Biochemist: The target is a chalcone isomerase domain-containing protein from Inhella, and the binder is a 67-residue minibinder.

Target: MSCKSPWSRREALGAVLLAALSPAVRSQPALEPLPEWPLRAQARFRVFGLHVYDARLYAPQALDAQRWPEQPFALELEYARDLKGERIADRSLEEMQRQGELPAAQAQAWLAAMRATFPDVRAGDRLRGVHEPERGARFWFNGKPRGEPLAADFSRRFFGIWLHPATSASDLRRRLLGL

Starting design: DDDDDDDSFDEDDELKLLAAIAGMDDEERREFIEEMQRFLKLFEDDPDDEDIKLLMKLVRMLAKAFQ

Computed backbone of the complex, before any changes:
């Protein structure tokens, strides 16, 4: 029985440092800044005992299990292992298909978009996806914009990987939604 | 270190997988093994991870045993 190290605690948002201390983080041509929403949930994702990533959910309000598609949030994955972006995209499509029928042409288009967007990752890399209900999905890799914005219908289906009741990761879903 | 993450795949993880499978019927078990195989495809391009190798070995044995 081991105690987890509390090194990544978000115990007090009031202790969030002033924006003045991050000029280097702001690369000059930021088209749209990362949302700065409070941390709402975090969970370690394991599959068959294997640690794959840590998930962190940021949102202006706690997500509702049924209304989350209409709520803004960011989900950031900090990977614990190396993965090829192509494999991440392929698996993401499989998980999106668990949510219900997906026409083949749409599946192909979304797979191509994900393959163009998702990088190869190494342990410690962070991929943040931002869901904005009417604007769709945008991605940042290690704090830098990655890929093109993707449509709202893609975004609802994509984040359903973690948040839809049909997810293959029901424990992770419960932790992210506070259930 | 007492506060280290339990990231490595070890005998306890193996035993937990075996215990889960023992509680399944034939259909559940087949699907579970197939899910493990699909999960492991994520890592087939980069096979140097010792935890992945151990899990792949376990899944191969399970797939053979429960064909």
């Amino acid at each position: 029985m081991s105690c987890k190290s509390p090194w990544s605690r978000r115990e007090a948002l009031g202790a969030v440092l002033l924006a003045a201390l991050s000029p280097a983080v702001r690369s000059q041509p930021a088209l749209e800044p990362l949302p700065e929403w409070p941390l709402r949930a975090q969970a370690r994702f394991r599959v068959f005992g294997l640690h794959v990533y840590d998930a962190r959910l940021y949102a202006p309000q706690a997500l509702d299990a049924q209304r989350w598609p209409e709520q803004p949030f960011a989900l950031e994955l900090e990977y614990a292992r190396d993965l090829k972006g192509e494999r991440i995209a392929d698996r993401s499509l499989e998980e999106m298909q668990r949510q219900g029928e997906l026409p083949a042409a749409q599946a192909q288009a979304w797979l191509a978009a994900m393959r163009a967007t998702f990088p190869d990752v190494r342990a410690g890399d962070r991929l943040r996806g931002v869901h904005e209900p009417e604007r769709g999905a945008r991605f940042w890799f290690n704090g830098k914009p990655r890929g093109e914005p993707l449509a709202a219908d893609f975004s609802r289906r994509f984040f359903g990987i973690w948040l839809h009741p049909a997810t293959s990761a029901s424990d992770l879903r419960r932790r992210l939604l506070g259930l | 270190d007492d506060d280290d993450d339990d990231d490595s795949f070890d005998e306890d993880d193996e035993l937990k997988l075996l215990a889960a499978i023992a509680g399944m019927d034939d259909e559940e078990r087949r699907e579970f093994i197939e899910e493990m195989q699909r999960f492991l495809k994520l890592f087939e391009d980069d096979p140097d991870d010792e935890d992945i190798k151990l899990l792949m070995k376990l899944v191969r044995m399970l797939a053979k045993a429960f064909q």

How does the binder sit?

Structural biologist: All structures and binding outcomes here are computed, not measured. The binder's Leu17, Phe32, Met36 and Phe39 gather around Phe48 on a target loop, with Phe39 also reaching the target's Val47, Leu50 and Val52. Around this hydrophobic patch, binder acids pair with target arginines: Asp5 and Asp7 with Arg44, Glu35 with Arg91, Glu44 and Asp45 with Arg87, and Asp49 and Asp51 with Arg81.

Biochemist: The first trial edits the binder's second helix with Phe39Met. What happens?

Structural biologist: It is predicted to be damaging. Methionine keeps the target's Val47 and Phe48 and reaches Arg91, but loses Leu50 and Val52 as the pose shifts. A flexible chain probably covers this patch less well than a flat ring.

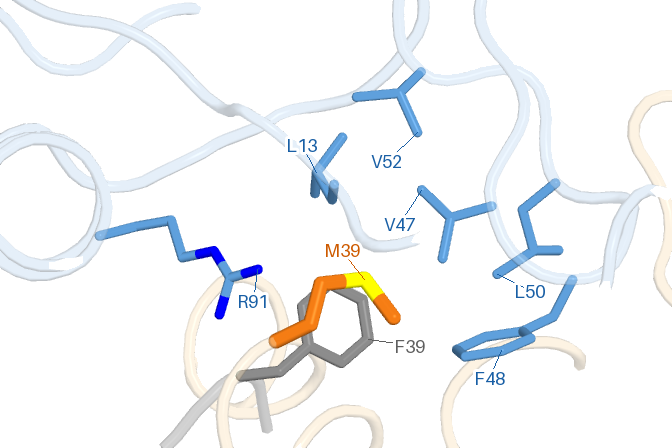
Phe39Met, with the old side chain gray, the new one orange, and target residues including Val47, Phe48, Leu50 and Val52 blue. Dashes in these pictures mark polar contacts in a single prediction; a bond that most other predictions lack is treated as absent in the text.

Biochemist: What about Asp5Glu + Phe39Tyr + Leu42Glu?

Structural biologist: That combination is predicted to be damaging too. The binder moves, and its Glu42 gains a salt bridge to target Arg91. However, position 5 lets go of the target's Trp7 and Arg44, and position 39 loses the target's Leu50 and Val52. No single edit can be blamed.

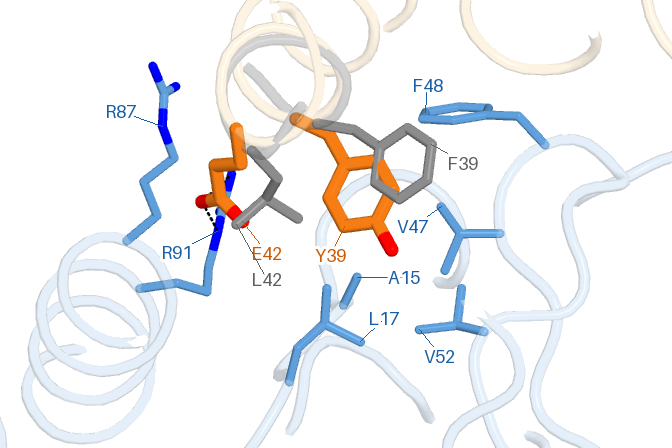
Phe39Tyr + Leu42Glu near target Val47, Phe48, Arg87 and Arg91, with the old binder overlaid on the new pose.

Biochemist: And Arg38Gln + Ile52Glu?

Structural biologist: The pair is predicted to be tolerated, with essentially no change. Binder Arg38 only grazes the target, so glutamine has little to lose. In a shifted pose, Glu52 meets target Leu50 and pairs with target Arg81, without net benefit. The starting design remains the best design so far.

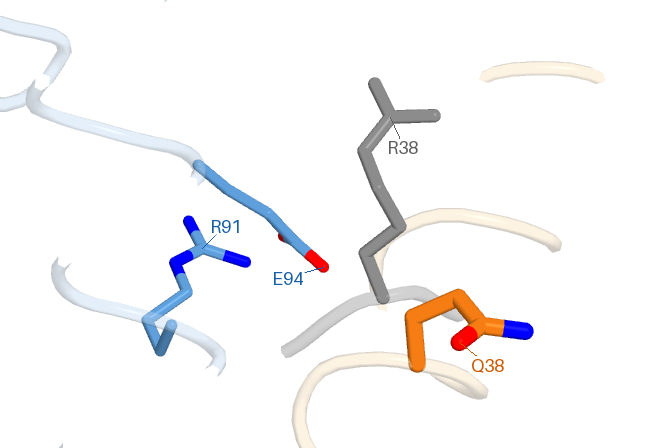
Arg38Gln beside target Arg91 and Glu94.

Biochemist: What does Asp51Phe do in the third helix?

Structural biologist: It is predicted to be damaging. The aspartate rests against target Leu50 and forms a salt bridge with target Arg81, which phenylalanine cannot make. That loss may matter, but the variant cannot be placed reliably, so its contacts are unknown.

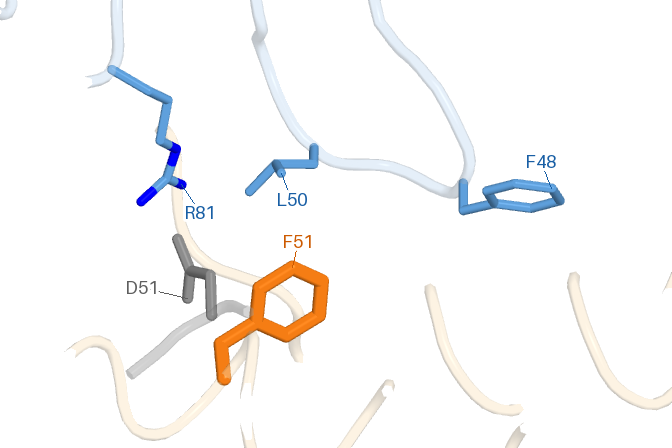
Asp51Phe with target Phe48, Leu50 and Arg81.

Biochemist: And Asp5Glu by itself?

Structural biologist: Alone, it is predicted to be advantageous, and it is carried forward. This residue in the binder's acidic opening loop trades the target's Trp7 and Arg44 for a salt bridge to Arg46 as the pose adjusts, perhaps because glutamate reaches farther. That suggests the second trial suffers from its edits at 39 or 42.

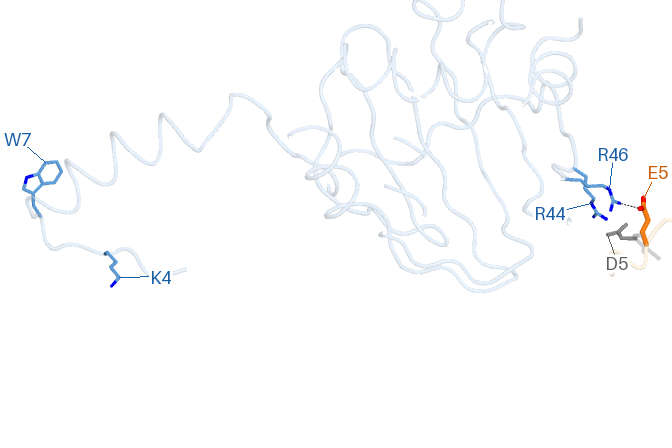
Asp5Glu with target Lys4, Trp7, Arg44 and Arg46.

Biochemist: On that design, how does Leu18Ala fare?

Structural biologist: The edit is predicted to be damaging. Neither residue at this first-helix position holds a target contact, yet binder Phe9 loses target Gly49 and binder Leu17 loses target Phe48. Leucine may brace the binder so that those residues stay in place.

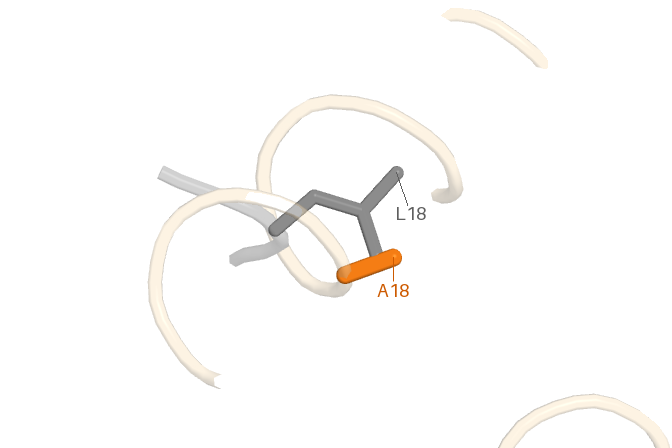
Leu18Ala, with no target residue near enough to draw.

Biochemist: Next is Asp13Asn + Lys16Arg + Asp46Glu.

Structural biologist: Together they are predicted to be advantageous, giving the new best design so far. In the first helix, position 13 still just brushes target Gly49, and 16 stays off the target. Loop position 46 no longer sits near target Asp82, which may ease repulsion. Binder Lys41 and Phe43 gain backbone hydrogen bonds to target Arg87, while binder Glu44 switches from that arginine to target Lys84. The credit cannot be divided among the edits.

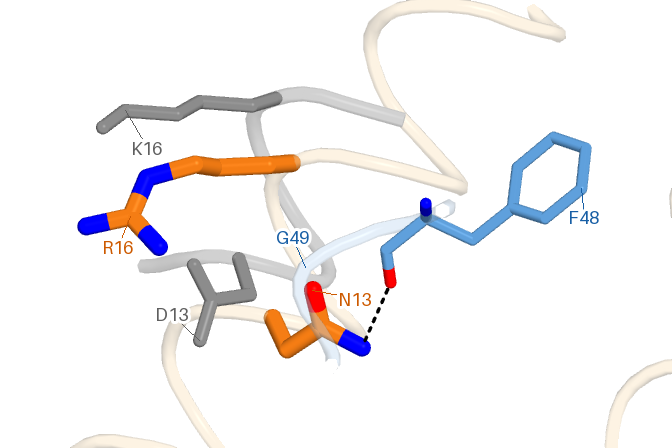
Asp13Asn + Lys16Arg near target Phe48 and Gly49.

Biochemist: What comes of Phe32Trp + Phe43Tyr + Asp51Leu?

Structural biologist: This set is predicted to be severely damaging. In the second helix, Trp32 retains target Phe48, and Tyr43 retains target Leu83 but drops the backbone bond to target Arg87. Leu51 still lies against the target's Leu50 and Arg81, without the salt bridge. Given Asp51Phe, I suspect the missing charge, though this trial does not isolate it.

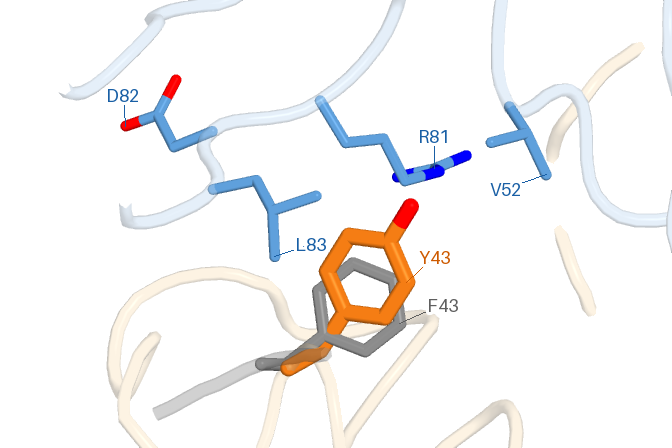
Phe43Tyr with target Val52, Arg81, Asp82 and Leu83.

Biochemist: How about Asp49Gln, in the loop before the third helix?

Structural biologist: It is predicted to be very damaging. A salt bridge to target Arg81 becomes a neutral hydrogen bond, the binder shifts, and the backbone bonds to target Arg87 disappear. Polarity alone seems a poor substitute for negative charge here.

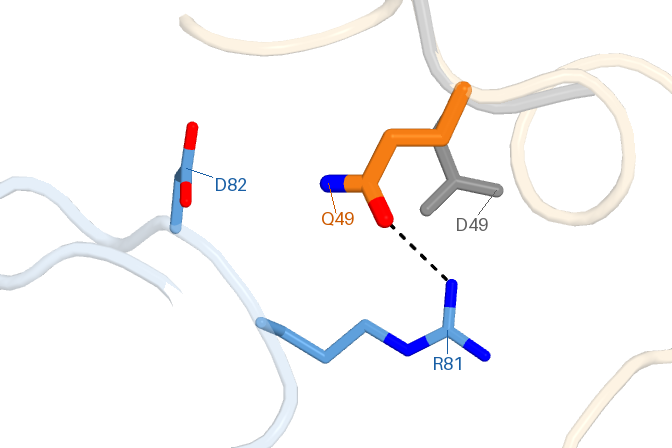
Asp49Gln beside target Arg81 and Asp82, with the old binder overlaid on the new pose.

Biochemist: And Glu44Arg + Met61Arg?

Structural biologist: Those edits are predicted to be strongly damaging. Loop residue 44 gives up its salt bridge to target Lys84 and only skims target Asp82. Reversing a charge beside a basic surface is a plausible cause. Position 61, in the third helix, has no lasting target contact either way, but arginine there could disturb the binder's fold.

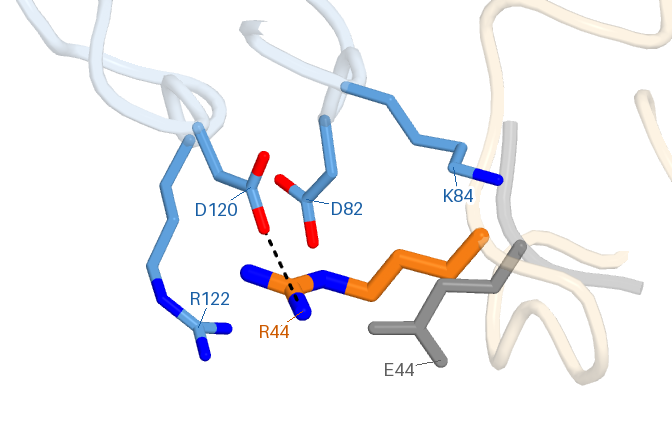
Glu44Arg with target Asp82, Lys84, Asp120 and Arg122, the old binder superposed on the new pose.

Biochemist: What about Phe32Trp + Phe39Leu + Leu42Thr?

Structural biologist: This trial is also predicted to be severely damaging. Beforehand, both phenylalanines touch target Phe48, and Leu42 leans on target Arg91. Afterwards there is no dependable pose to inspect. Reshaping so much of the second helix's face may spoil the fit.

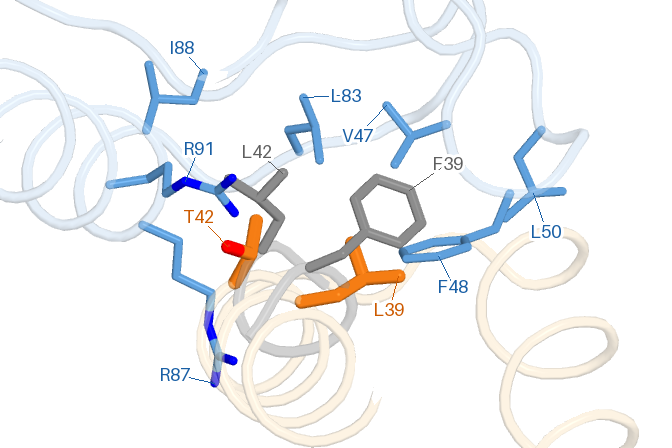
Phe39Leu + Leu42Thr placed on the earlier design's pose, near target Val47, Phe48, Leu50 and Arg91.

Biochemist: What does Glu35Ala do?

Structural biologist: It is predicted to be damaging. In the best design so far, this second-helix glutamate only brushes target Phe48, as does alanine, and binder Asp45 even gains a salt bridge to target Arg87. The contacts do not explain the result.

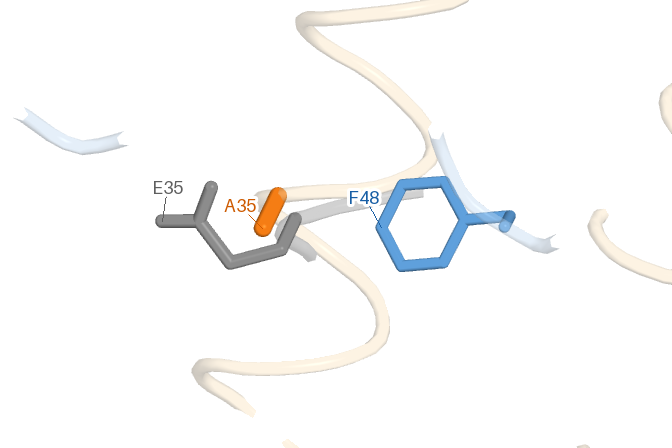
Glu35Ala beside target Phe48.

Biochemist: And Glu5Leu + Phe39Trp + Leu42Met?

Structural biologist: The combination is predicted to be damaging. By now position 5 has no stable target contact with either side chain. Met42 adds target Ile88, while Trp39 reaches the target's Phe45 and Arg91 but leaves Leu50 and Val52. The pose moves, and the backbone bonds to target Arg87 go. Methionine, tyrosine and tryptophan at 39 all lose the same part of the patch, suggesting that phenylalanine's shape matters.

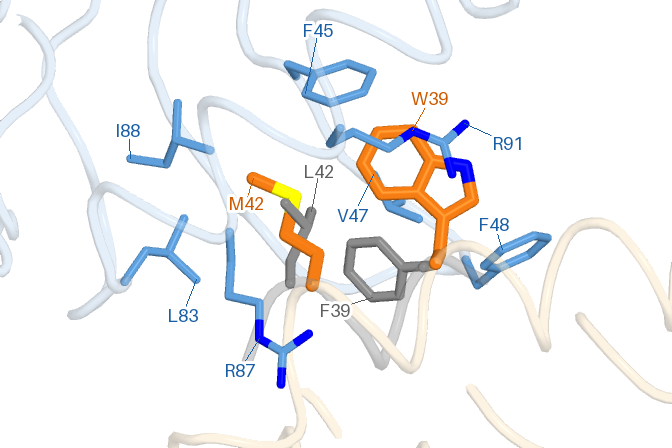
Phe39Trp + Leu42Met with target Phe45, Val47, Phe48, Ile88 and Arg91.

Biochemist: How does Phe43Tyr + Asp51Glu turn out?

Structural biologist: It is predicted to be advantageous, and both edits are kept. Glu51 preserves the contact with target Leu50 and the salt bridge to target Arg81. Tyr43 lies against the target's Arg81 as well as Leu83. Target Arg87 exchanges its bonds to the binder's backbone for salt bridges with binder Glu44 and Asp45. Neither edit is isolated, but Tyr43 also appears in the damaging set with Trp32 and Leu51, which fits a need for charge at 51.

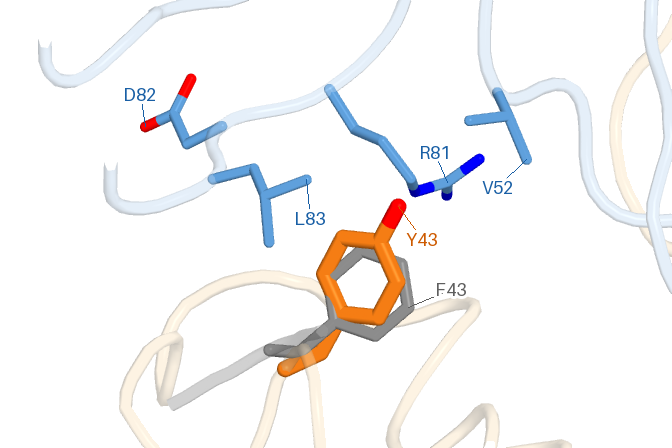
Phe43Tyr among target Val52, Arg81, Asp82 and Leu83.

Biochemist: What follows from Leu55Phe + Lys57Pro?

Structural biologist: The pair is predicted to be highly damaging. Leu55 originally touches target Leu50, while Lys57 has no regular target partner, and the variant's placement is uncertain. Proline could disrupt the third helix by removing a backbone hydrogen bond, or phenylalanine could crowd the interface.

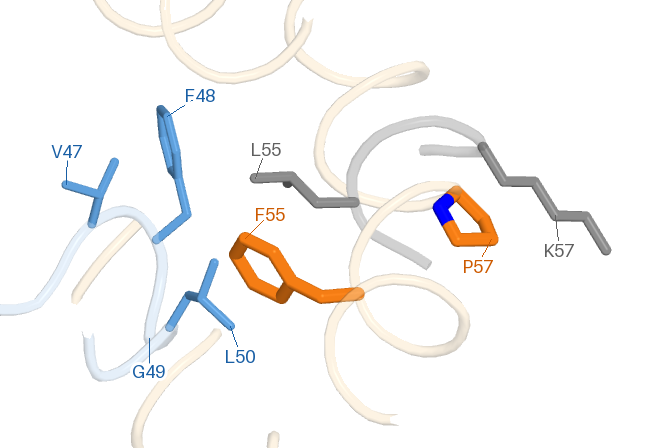
Leu55Phe + Lys57Pro with target Val47, Phe48, Gly49 and Leu50.

Biochemist: And Leu17Phe?

Structural biologist: That edit is predicted to be damaging. Both side chains reach target Phe48 from the first helix, so the contacts offer no clear reason. The larger ring may fit less comfortably.

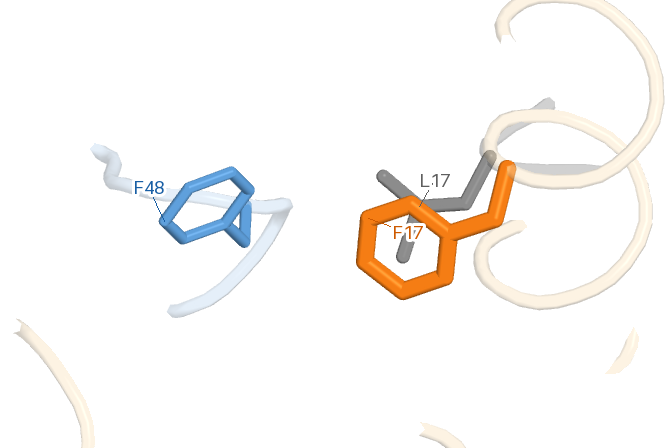
Leu17Phe beside target Phe48.

Biochemist: Which design is best overall?

Structural biologist: The one carrying Asp5Glu + Asp13Asn + Lys16Arg + Phe43Tyr + Asp46Glu + Asp51Glu. It is predicted to be far better than the start, with a confidently modelled interface.

Final design: DDDDEDDSFDEDNELRLLAAIAGMDDEERREFIEEMQRFLKLYEDEPDDEEIKLLMKLVRMLAKAFQ

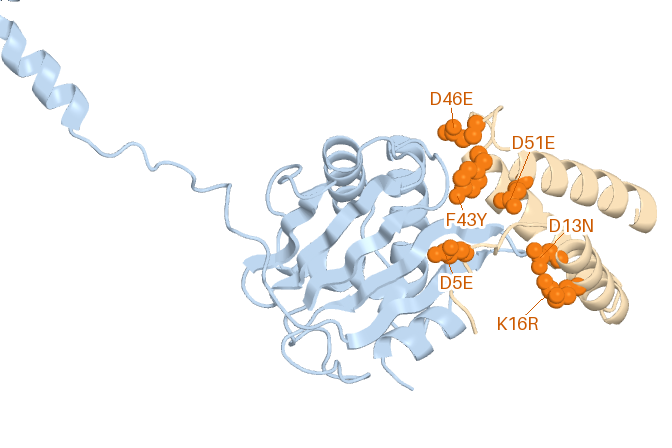
The final complex, with the target pale blue, the binder pale orange, and side chains that differ from the start as orange spheres.

Biochemist: So what does this target want from a binder?

Structural biologist: The predictions favor a snug hydrophobic surface bordered by acids. Binder Leu17, Phe32, Met36 and Phe39 surround target Phe48, while binder Phe9, Phe39, Ile52 and Leu55 cover target Leu50. Binder Leu42 rests on target Arg91, and an aromatic ring at 43 on target Leu83.

They also favor negative charge at binder positions 49 and 51 facing target Arg81, at 44 and 45 facing target Arg87, and in the opening loop near the target's Arg44 and Arg46, although individual pairings vary between designs.

They argue against removing the charge at 49 or 51, replacing Phe39, enlarging Leu17, or trimming Leu18 or Glu35 to alanine, even though those last two make little direct contact. Arginine at 44 and proline in the third helix also look unfavorable, but that evidence comes only from combined edits.